Target, an ACT domain-containing protein from a Saprospiraceae bacterium: MDKKIRLHQLNFPIGITQLPLTEPIPHWVFDSPFFQLVRTPDECSVVCAMEYFPDKLIVEPRWKGFYVEGPLDFSLTGILHQITSPLAKAAIPIFAISTFLTDYVLVREMDWGRAIEALGQAGMEVLD

Starting nanobody, numbered sequentially along its chain: EVQLVESGGGLVQPGGSLRLSCAASGFTSSRNGWAWFRQAPGKEREGVSGISGSGSSTYYADSVKGRFTISSDNAKNTVYLQMNSLRPEDTAVYYCARVGYNMEFDVDGEYALYWGKGTLVTVSS

All structures and binding outcomes here are computed predictions, not measurements.

## Round 1: Phe105Tyr and Leu113Phe

Problem: Are Phe105Tyr and Leu113Phe, together in CDR3, favourable or unfavourable for binding?

Solution: Strongly unfavourable, by prediction. In the parent (the best design so far), Phe105 rests against target Lys56 and Ile58, and Leu113 against target Gln18, Leu19 and Pro20. The variant cannot be placed reliably on the target, and neither substitution can be blamed alone.

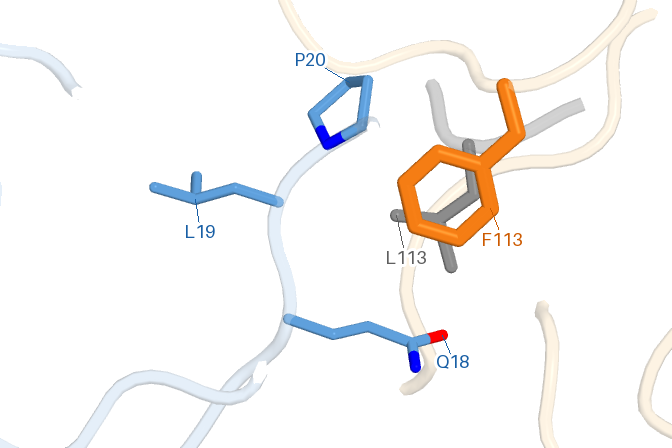
Leu113Phe near target Gln18, Leu19 and Pro20, with the old side chain gray, the new one orange and target residues blue. In every panel, a dashed line is a polar contact in that particular model; some don't hold up in repeat predictions, and the text doesn't count them.

## Round 2: Val107Ala and Glu110Phe

Problem: What binding outcome is expected from Val107Ala with Glu110Phe in CDR3?

Solution: Likely impaired relative to the parent. Val107 has no stable contact, but Glu110 forms a salt bridge with target Lys56. Losing that charge pair may be the cost, though the substitutions come together and the variant's pose is uncertain.

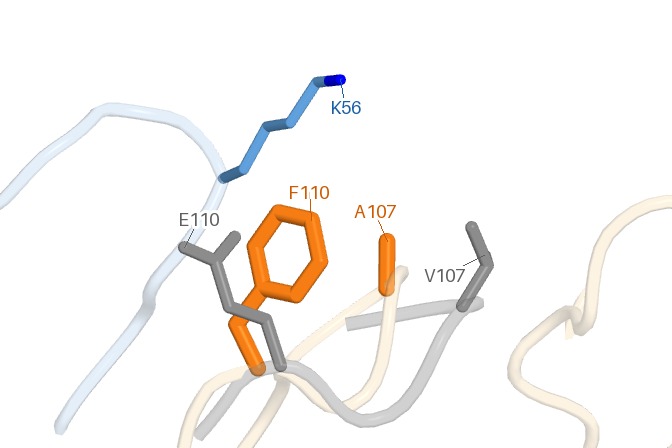
Glu110Phe and Val107Ala, with target Lys56.

## Round 3: Leu113Met

Problem: Imagine the parent with only Leu113Met. How would its affinity compare?

Solution: Much lower predicted affinity. Leucine lies against target Gln18, Leu19 and Pro20, whereas methionine yields no dependable binding arrangement. Both are hydrophobic, so leucine's branched shape probably matters.

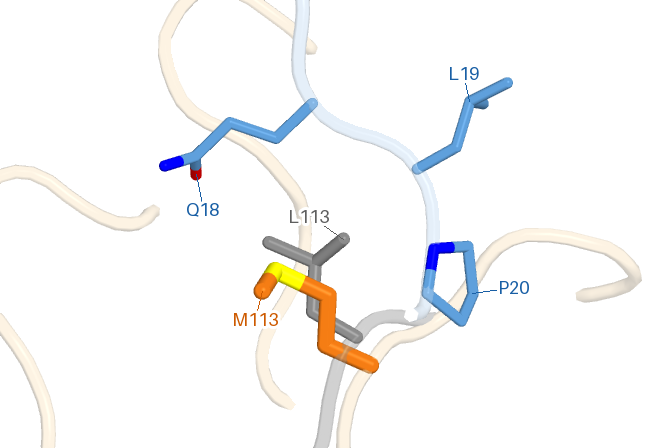
Leu113Met beside target Gln18, Leu19 and Pro20.

## Round 4: Tyr111Arg

Problem: Is binding gained or reduced with Tyr111Arg in CDR3?

Solution: Predicted binding is greatly reduced. The tyrosine nestles among target Leu19, Pro26, Lys56 and Leu57 and hydrogen-bonds to target Trp28. With arginine the complex is poorly defined, perhaps because a flexible, positive side chain is unwelcome in a largely nonpolar patch bordered by lysine.

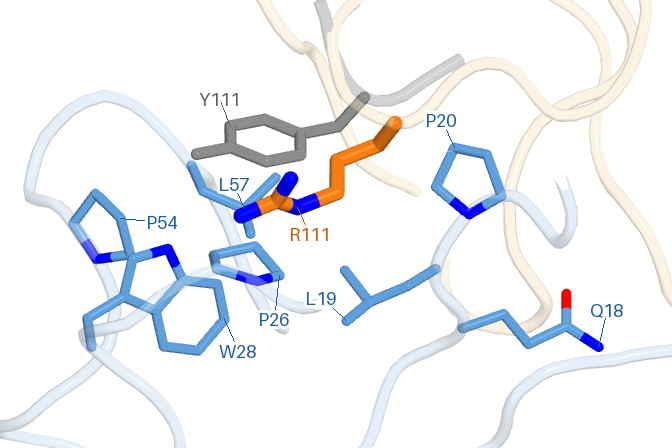
Tyr111Arg among target Leu19, Pro26, Trp28 and Leu57.

## Round 5: Asn102Val

Problem: Could you tell me whether Asn102Val in CDR3 improves affinity?

Solution: Yes, predicted affinity improves. Valine keeps the backbone hydrogen bond with target Ile58 and adds packing against target Glu60, while binder Phe105 gains a backbone hydrogen bond with target Lys56. Valine favours an extended backbone, which may help this pairing. Asn102Val is carried forward.

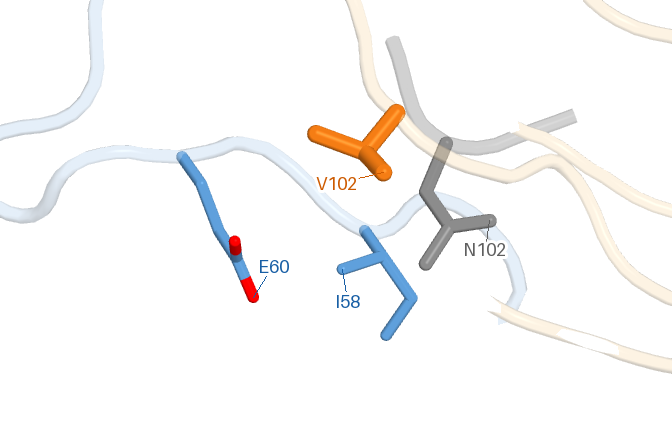
Asn102Val beside target Ile58 and Glu60.

## Round 6: Leu113Trp

Problem: What happens to binding when the binder carries Leu113Trp?

Solution: Binding is predicted to deteriorate sharply. No trustworthy pose emerges, and the bulky indole probably cannot fit where leucine meets target Gln18, Leu19 and Pro20.

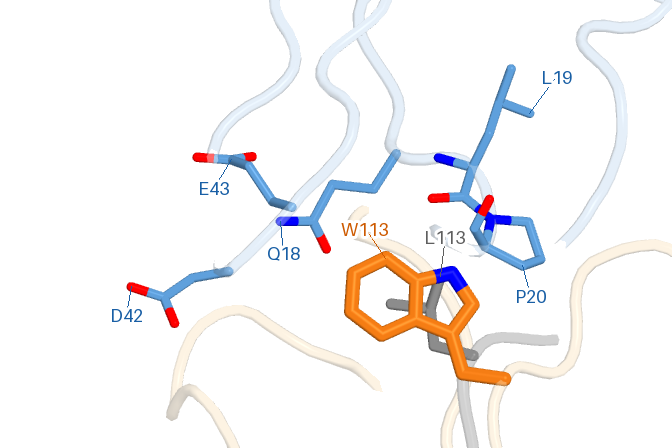
Leu113Trp with target Gln18, Leu19, Pro20, Asp42 and Glu43.

## Round 7: Tyr101Gln

Problem: Is Tyr101Gln in CDR3 favourable or unfavourable for binding?

Solution: Favourable, as modelled. Tyrosine leans on target Leu57, whereas glutamine hydrogen-bonds to the backbone of target Ile16 and Glu60 and touches Val59. An amide both donates and accepts hydrogen bonds, which likely suits these backbone groups.

Binder Val102 and Glu104 now replace binder Tyr59 against target Ile58, and the backbone bonds from binder Gly100 to target Thr17 and binder Phe105 to target Lys56 disappear. Tyr101Gln joins the parent.

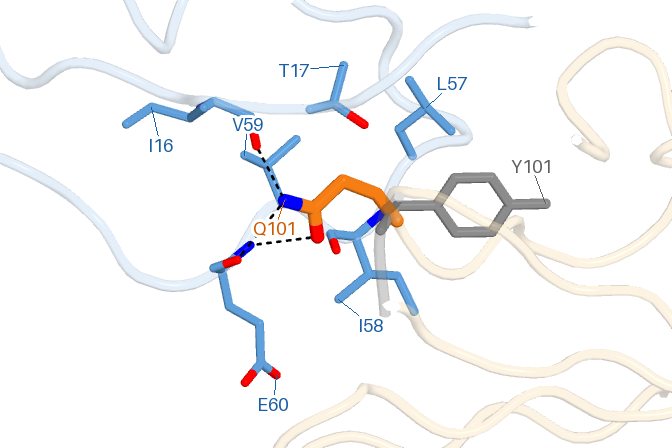
Tyr101Gln among target Ile16, Thr17, Leu57, Val59 and Glu60.

## Round 8: Ser54Asn and Glu110Phe

Problem: What outcome is expected from Ser54Asn in CDR2 with Glu110Phe in CDR3?

Solution: Binding is expected to be impaired. Ser54's hydrogen bond to target Glu60 goes, and Glu110's salt bridge with target Lys56 gives way to a ring that only grazes target Pro20. Binder Val102 also loses its packing against target Ile58. Either substitution could be responsible.

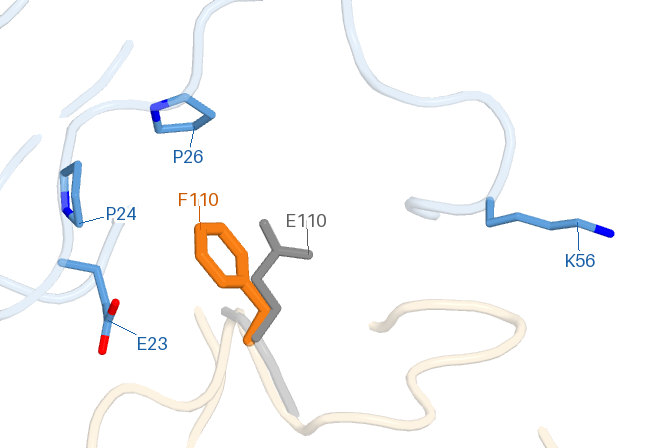
Glu110Phe with target Glu23, Pro24, Pro26 and Lys56.

## Round 9: Phe105Glu

Problem: If the binder differs from the parent only by Phe105Glu, how does its affinity compare?

Solution: Its computed affinity is lower. Phe105 has no lasting target contact in this parent, and glutamate merely brushes target Lys56. The contacts do not explain the drop.

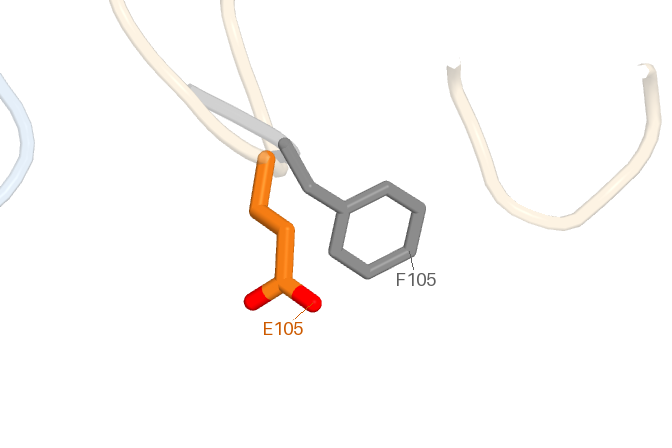
Phe105Glu, with no target residue close enough to be drawn.

## Round 10: Phe27Met

Problem: Is binding gained or reduced with Phe27Met in CDR1?

Solution: Reduced, by prediction. Neither side chain holds a stable target contact, and binder Gln101 even gains packing against target Thr17, so the interface offers no clear reason.

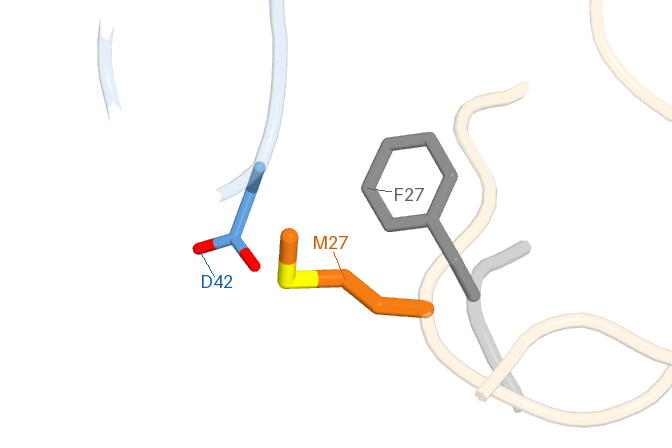
Phe27Met near target Asp42.

## Round 11: Tyr111Phe

Problem: Does Tyr111Phe improve affinity for the target?

Solution: No, predicted affinity drops. The ring still meets target Leu19, Trp28 and Leu57, but loses the hydrogen bond to Trp28 and the contact with Lys56. Only the hydroxyl is removed, which suggests that it helps anchor the ring.

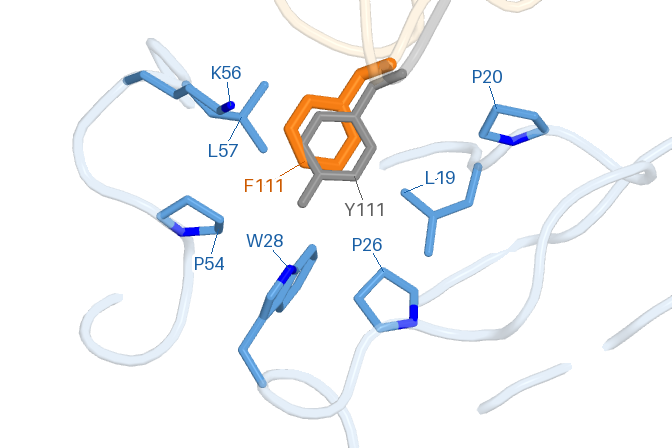
Tyr111Phe among target Leu19, Trp28, Lys56 and Leu57.

## Round 12: Gly100Tyr and Leu113Val

Problem: What happens to binding when CDR3 carries Gly100Tyr and Leu113Val?

Solution: Modelled binding deteriorates severely, leaving the pose unresolved. Gly100 just skims target Thr17 and Gln18, where tyrosine may lack room. Valine may be too short to replace leucine against target Gln18, Leu19 and Pro20. This round cannot separate the two effects.

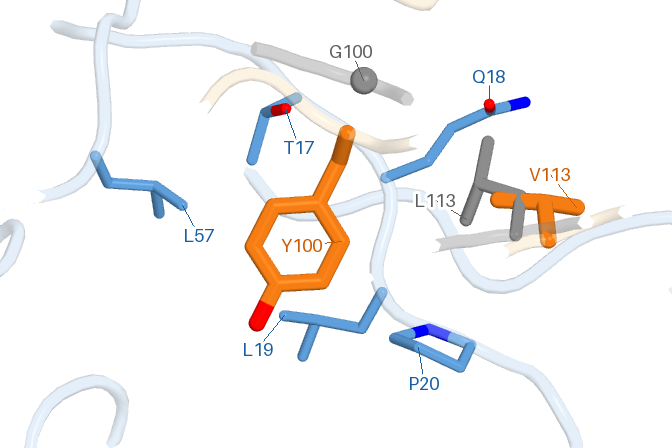
Gly100Tyr and Leu113Val with target Thr17, Gln18, Leu19, Pro20 and Leu57.

## Round 13: Tyr111Val

Problem: Is Tyr111Val favourable or unfavourable for binding?

Solution: Highly unfavourable in the prediction. Valine reaches target Leu19 and Leu57 but no longer Trp28 or Lys56, and binder Glu104 loses contact with target Ile58. The loss exceeds that with phenylalanine, suggesting that the ring matters as well as the hydroxyl.

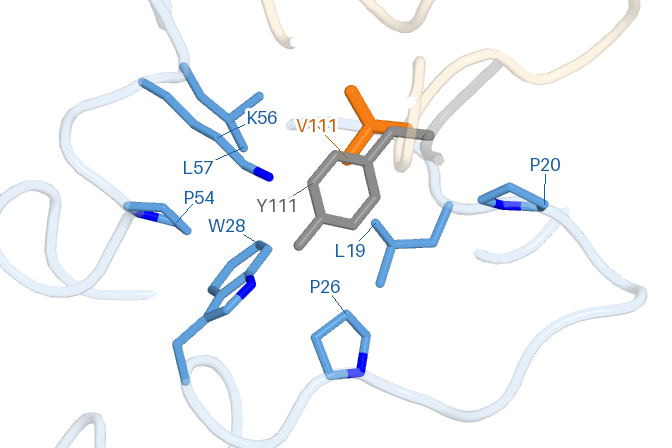
Tyr111Val with target Leu19, Trp28, Lys56 and Leu57.

## Round 14: Ser56Asp and Val102Asn

Problem: What outcome is expected from Ser56Asp in CDR2 with the reversion Val102Asn?

Solution: Binding is expected to be greatly impaired. The pose shifts, and Asn102 trades the backbone pairing with target Ile58 for hydrogen bonds to the backbone of target Ile16 and Glu60. Other contacts form too, but binder positions 52, 54 and 56 all lose their hydrogen bonds to target Glu60. Aspartate may repel that glutamate, although the reversion also undoes an earlier gain.

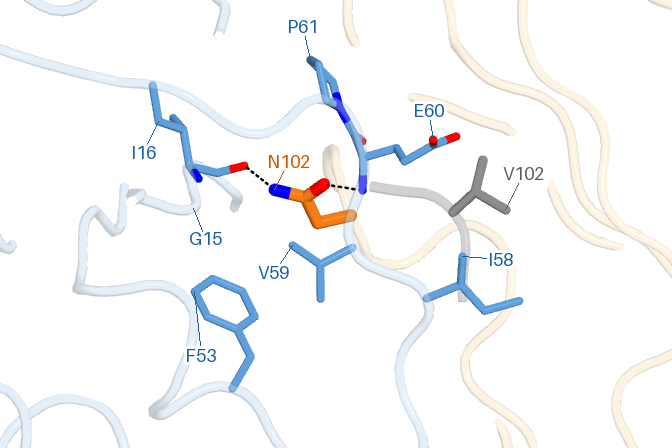
Val102Asn, with the old binder laid onto the new pose, near target Ile16, Phe53, Ile58, Val59 and Glu60.

## Round 15: Gly100Asn

Problem: Imagine the parent with only Gly100Asn. How would its affinity compare?

Solution: Far lower predicted affinity, with no convincing placement on the target. As with tyrosine, a side chain may crowd target Thr17 and Gln18, or the loop may need a backbone shape that only glycine adopts easily.

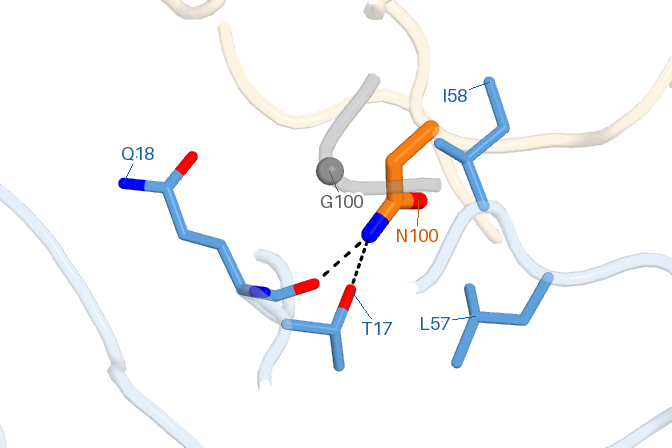
Gly100Asn near target Thr17, Gln18, Leu57 and Ile58.

## Round 16: Ser57Phe and Phe105Glu

Problem: Is binding gained or reduced with Ser57Phe in CDR2 plus Phe105Glu in CDR3?

Solution: Gained, as computed. Binder position 57 exchanges a hydrogen bond to target Glu60 for hydrophobic contact with target Ile58, and Glu105 now forms a salt bridge with target Lys56. Binder Gln101 adds contacts with target Thr17 and Leu57, while binder Val102 loses its packing against Ile58.

Phe105Glu alone fares worse on this same parent, so Ser57Phe appears necessary for the gain, whether directly or by helping the salt bridge form. Both are carried forward.

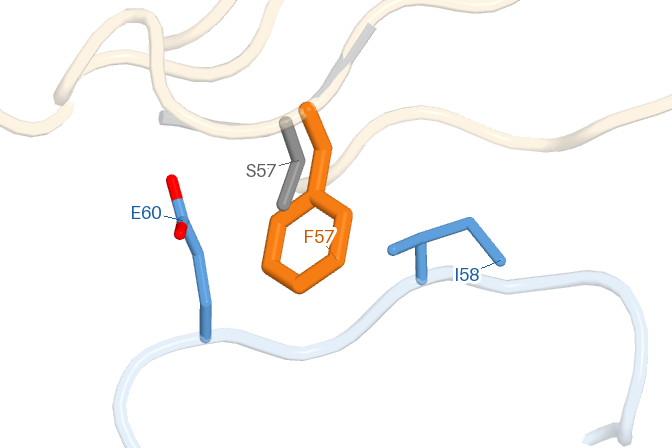
Ser57Phe beside target Ile58 and Glu60.

## Round 17: Ser52Asn

Problem: Could you tell me whether Ser52Asn in CDR2 improves affinity?

Solution: No, predicted affinity drops steeply. Asparagine still hydrogen-bonds to target Glu60 but loses serine's packing against it, and binder Ser56 loses its own bond to that glutamate. The larger side chain probably disturbs a closely fitted cluster of serines.

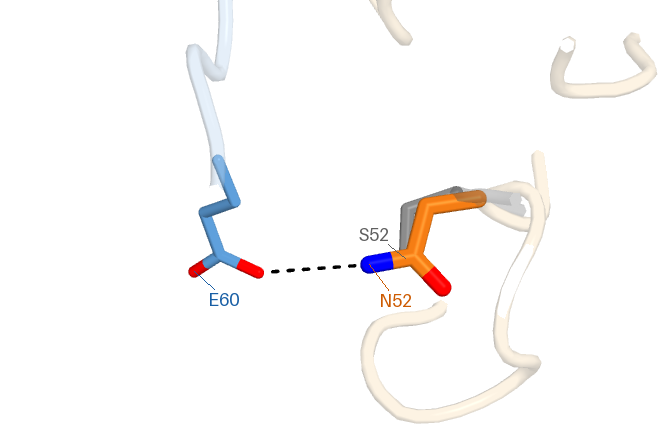
Ser52Asn beside target Glu60.

## Round 18: Tyr114Asn

Problem: What happens to binding when CDR3 carries Tyr114Asn?

Solution: Predicted binding stays about level. The tyrosine's hydrogen bond to the backbone of target Asp42 is lost, as is the packing of binder Glu105 against target Lys56. These contacts appear to contribute little, and the parent is kept.

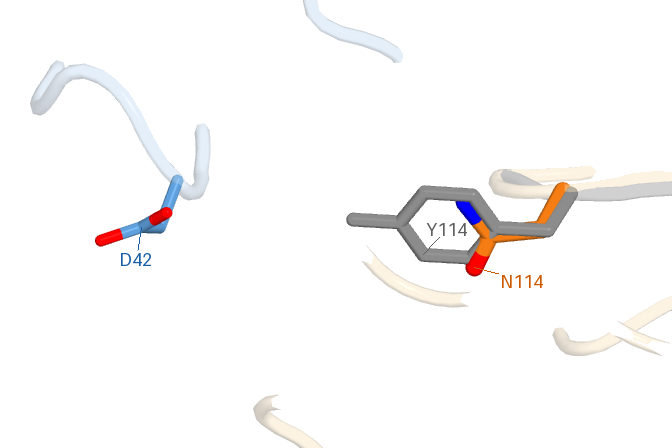
Tyr114Asn near target Asp42.

## The final design

The best design carries Ser57Phe, Tyr101Gln, Asn102Val and Phe105Glu. It is predicted to bind far better than the start, with a confidently modelled interface.

Final sequence: EVQLVESGGGLVQPGGSLRLSCAASGFTSSRNGWAWFRQAPGKEREGVSGISGSGSFTYYADSVKGRFTISSDNAKNTVYLQMNSLRPEDTAVYYCARVGQVMEEDVDGEYALYWGKGTLVTVSS

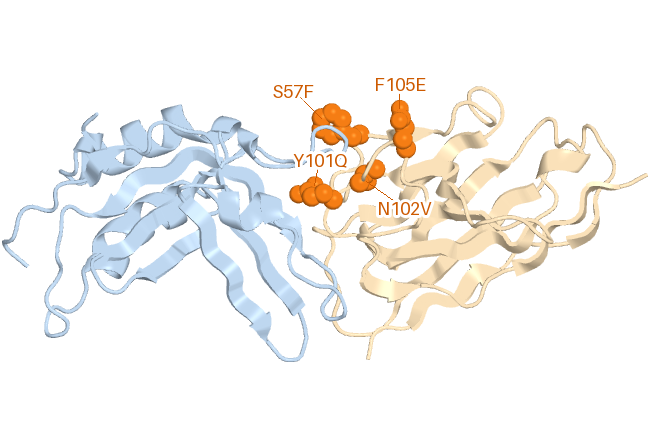
The final complex, with the target pale blue, the binder pale orange and side chains that differ from the start as orange spheres.

## What this target wants from a binder

In CDR3, the predictions favour tyrosine at 111, with its ring against target Leu19 and Pro26 and its hydroxyl bonded to Trp28, and leucine at 113 against target Gln18, Leu19 and Pro20. They also favour glycine at 100, glutamine at 101 to bond with the target backbone, and valine at 102, whose backbone pairs with target Ile58.

In CDR2, they favour small serines at 52, 54 and 56 around target Glu60. Phenylalanine at 57, covering target Ile58, is favoured together with glutamate at 105, facing target Lys56. Binder position 114 tolerates asparagine.

The predictions argue against replacing binder Tyr111 or Leu113 even with similar residues, adding a side chain at 100, enlarging Ser52, or making Phe27Met or Phe105Glu alone. Ser54Asn, Ser56Asp and Glu110Phe also look best avoided, though each is seen only alongside another substitution.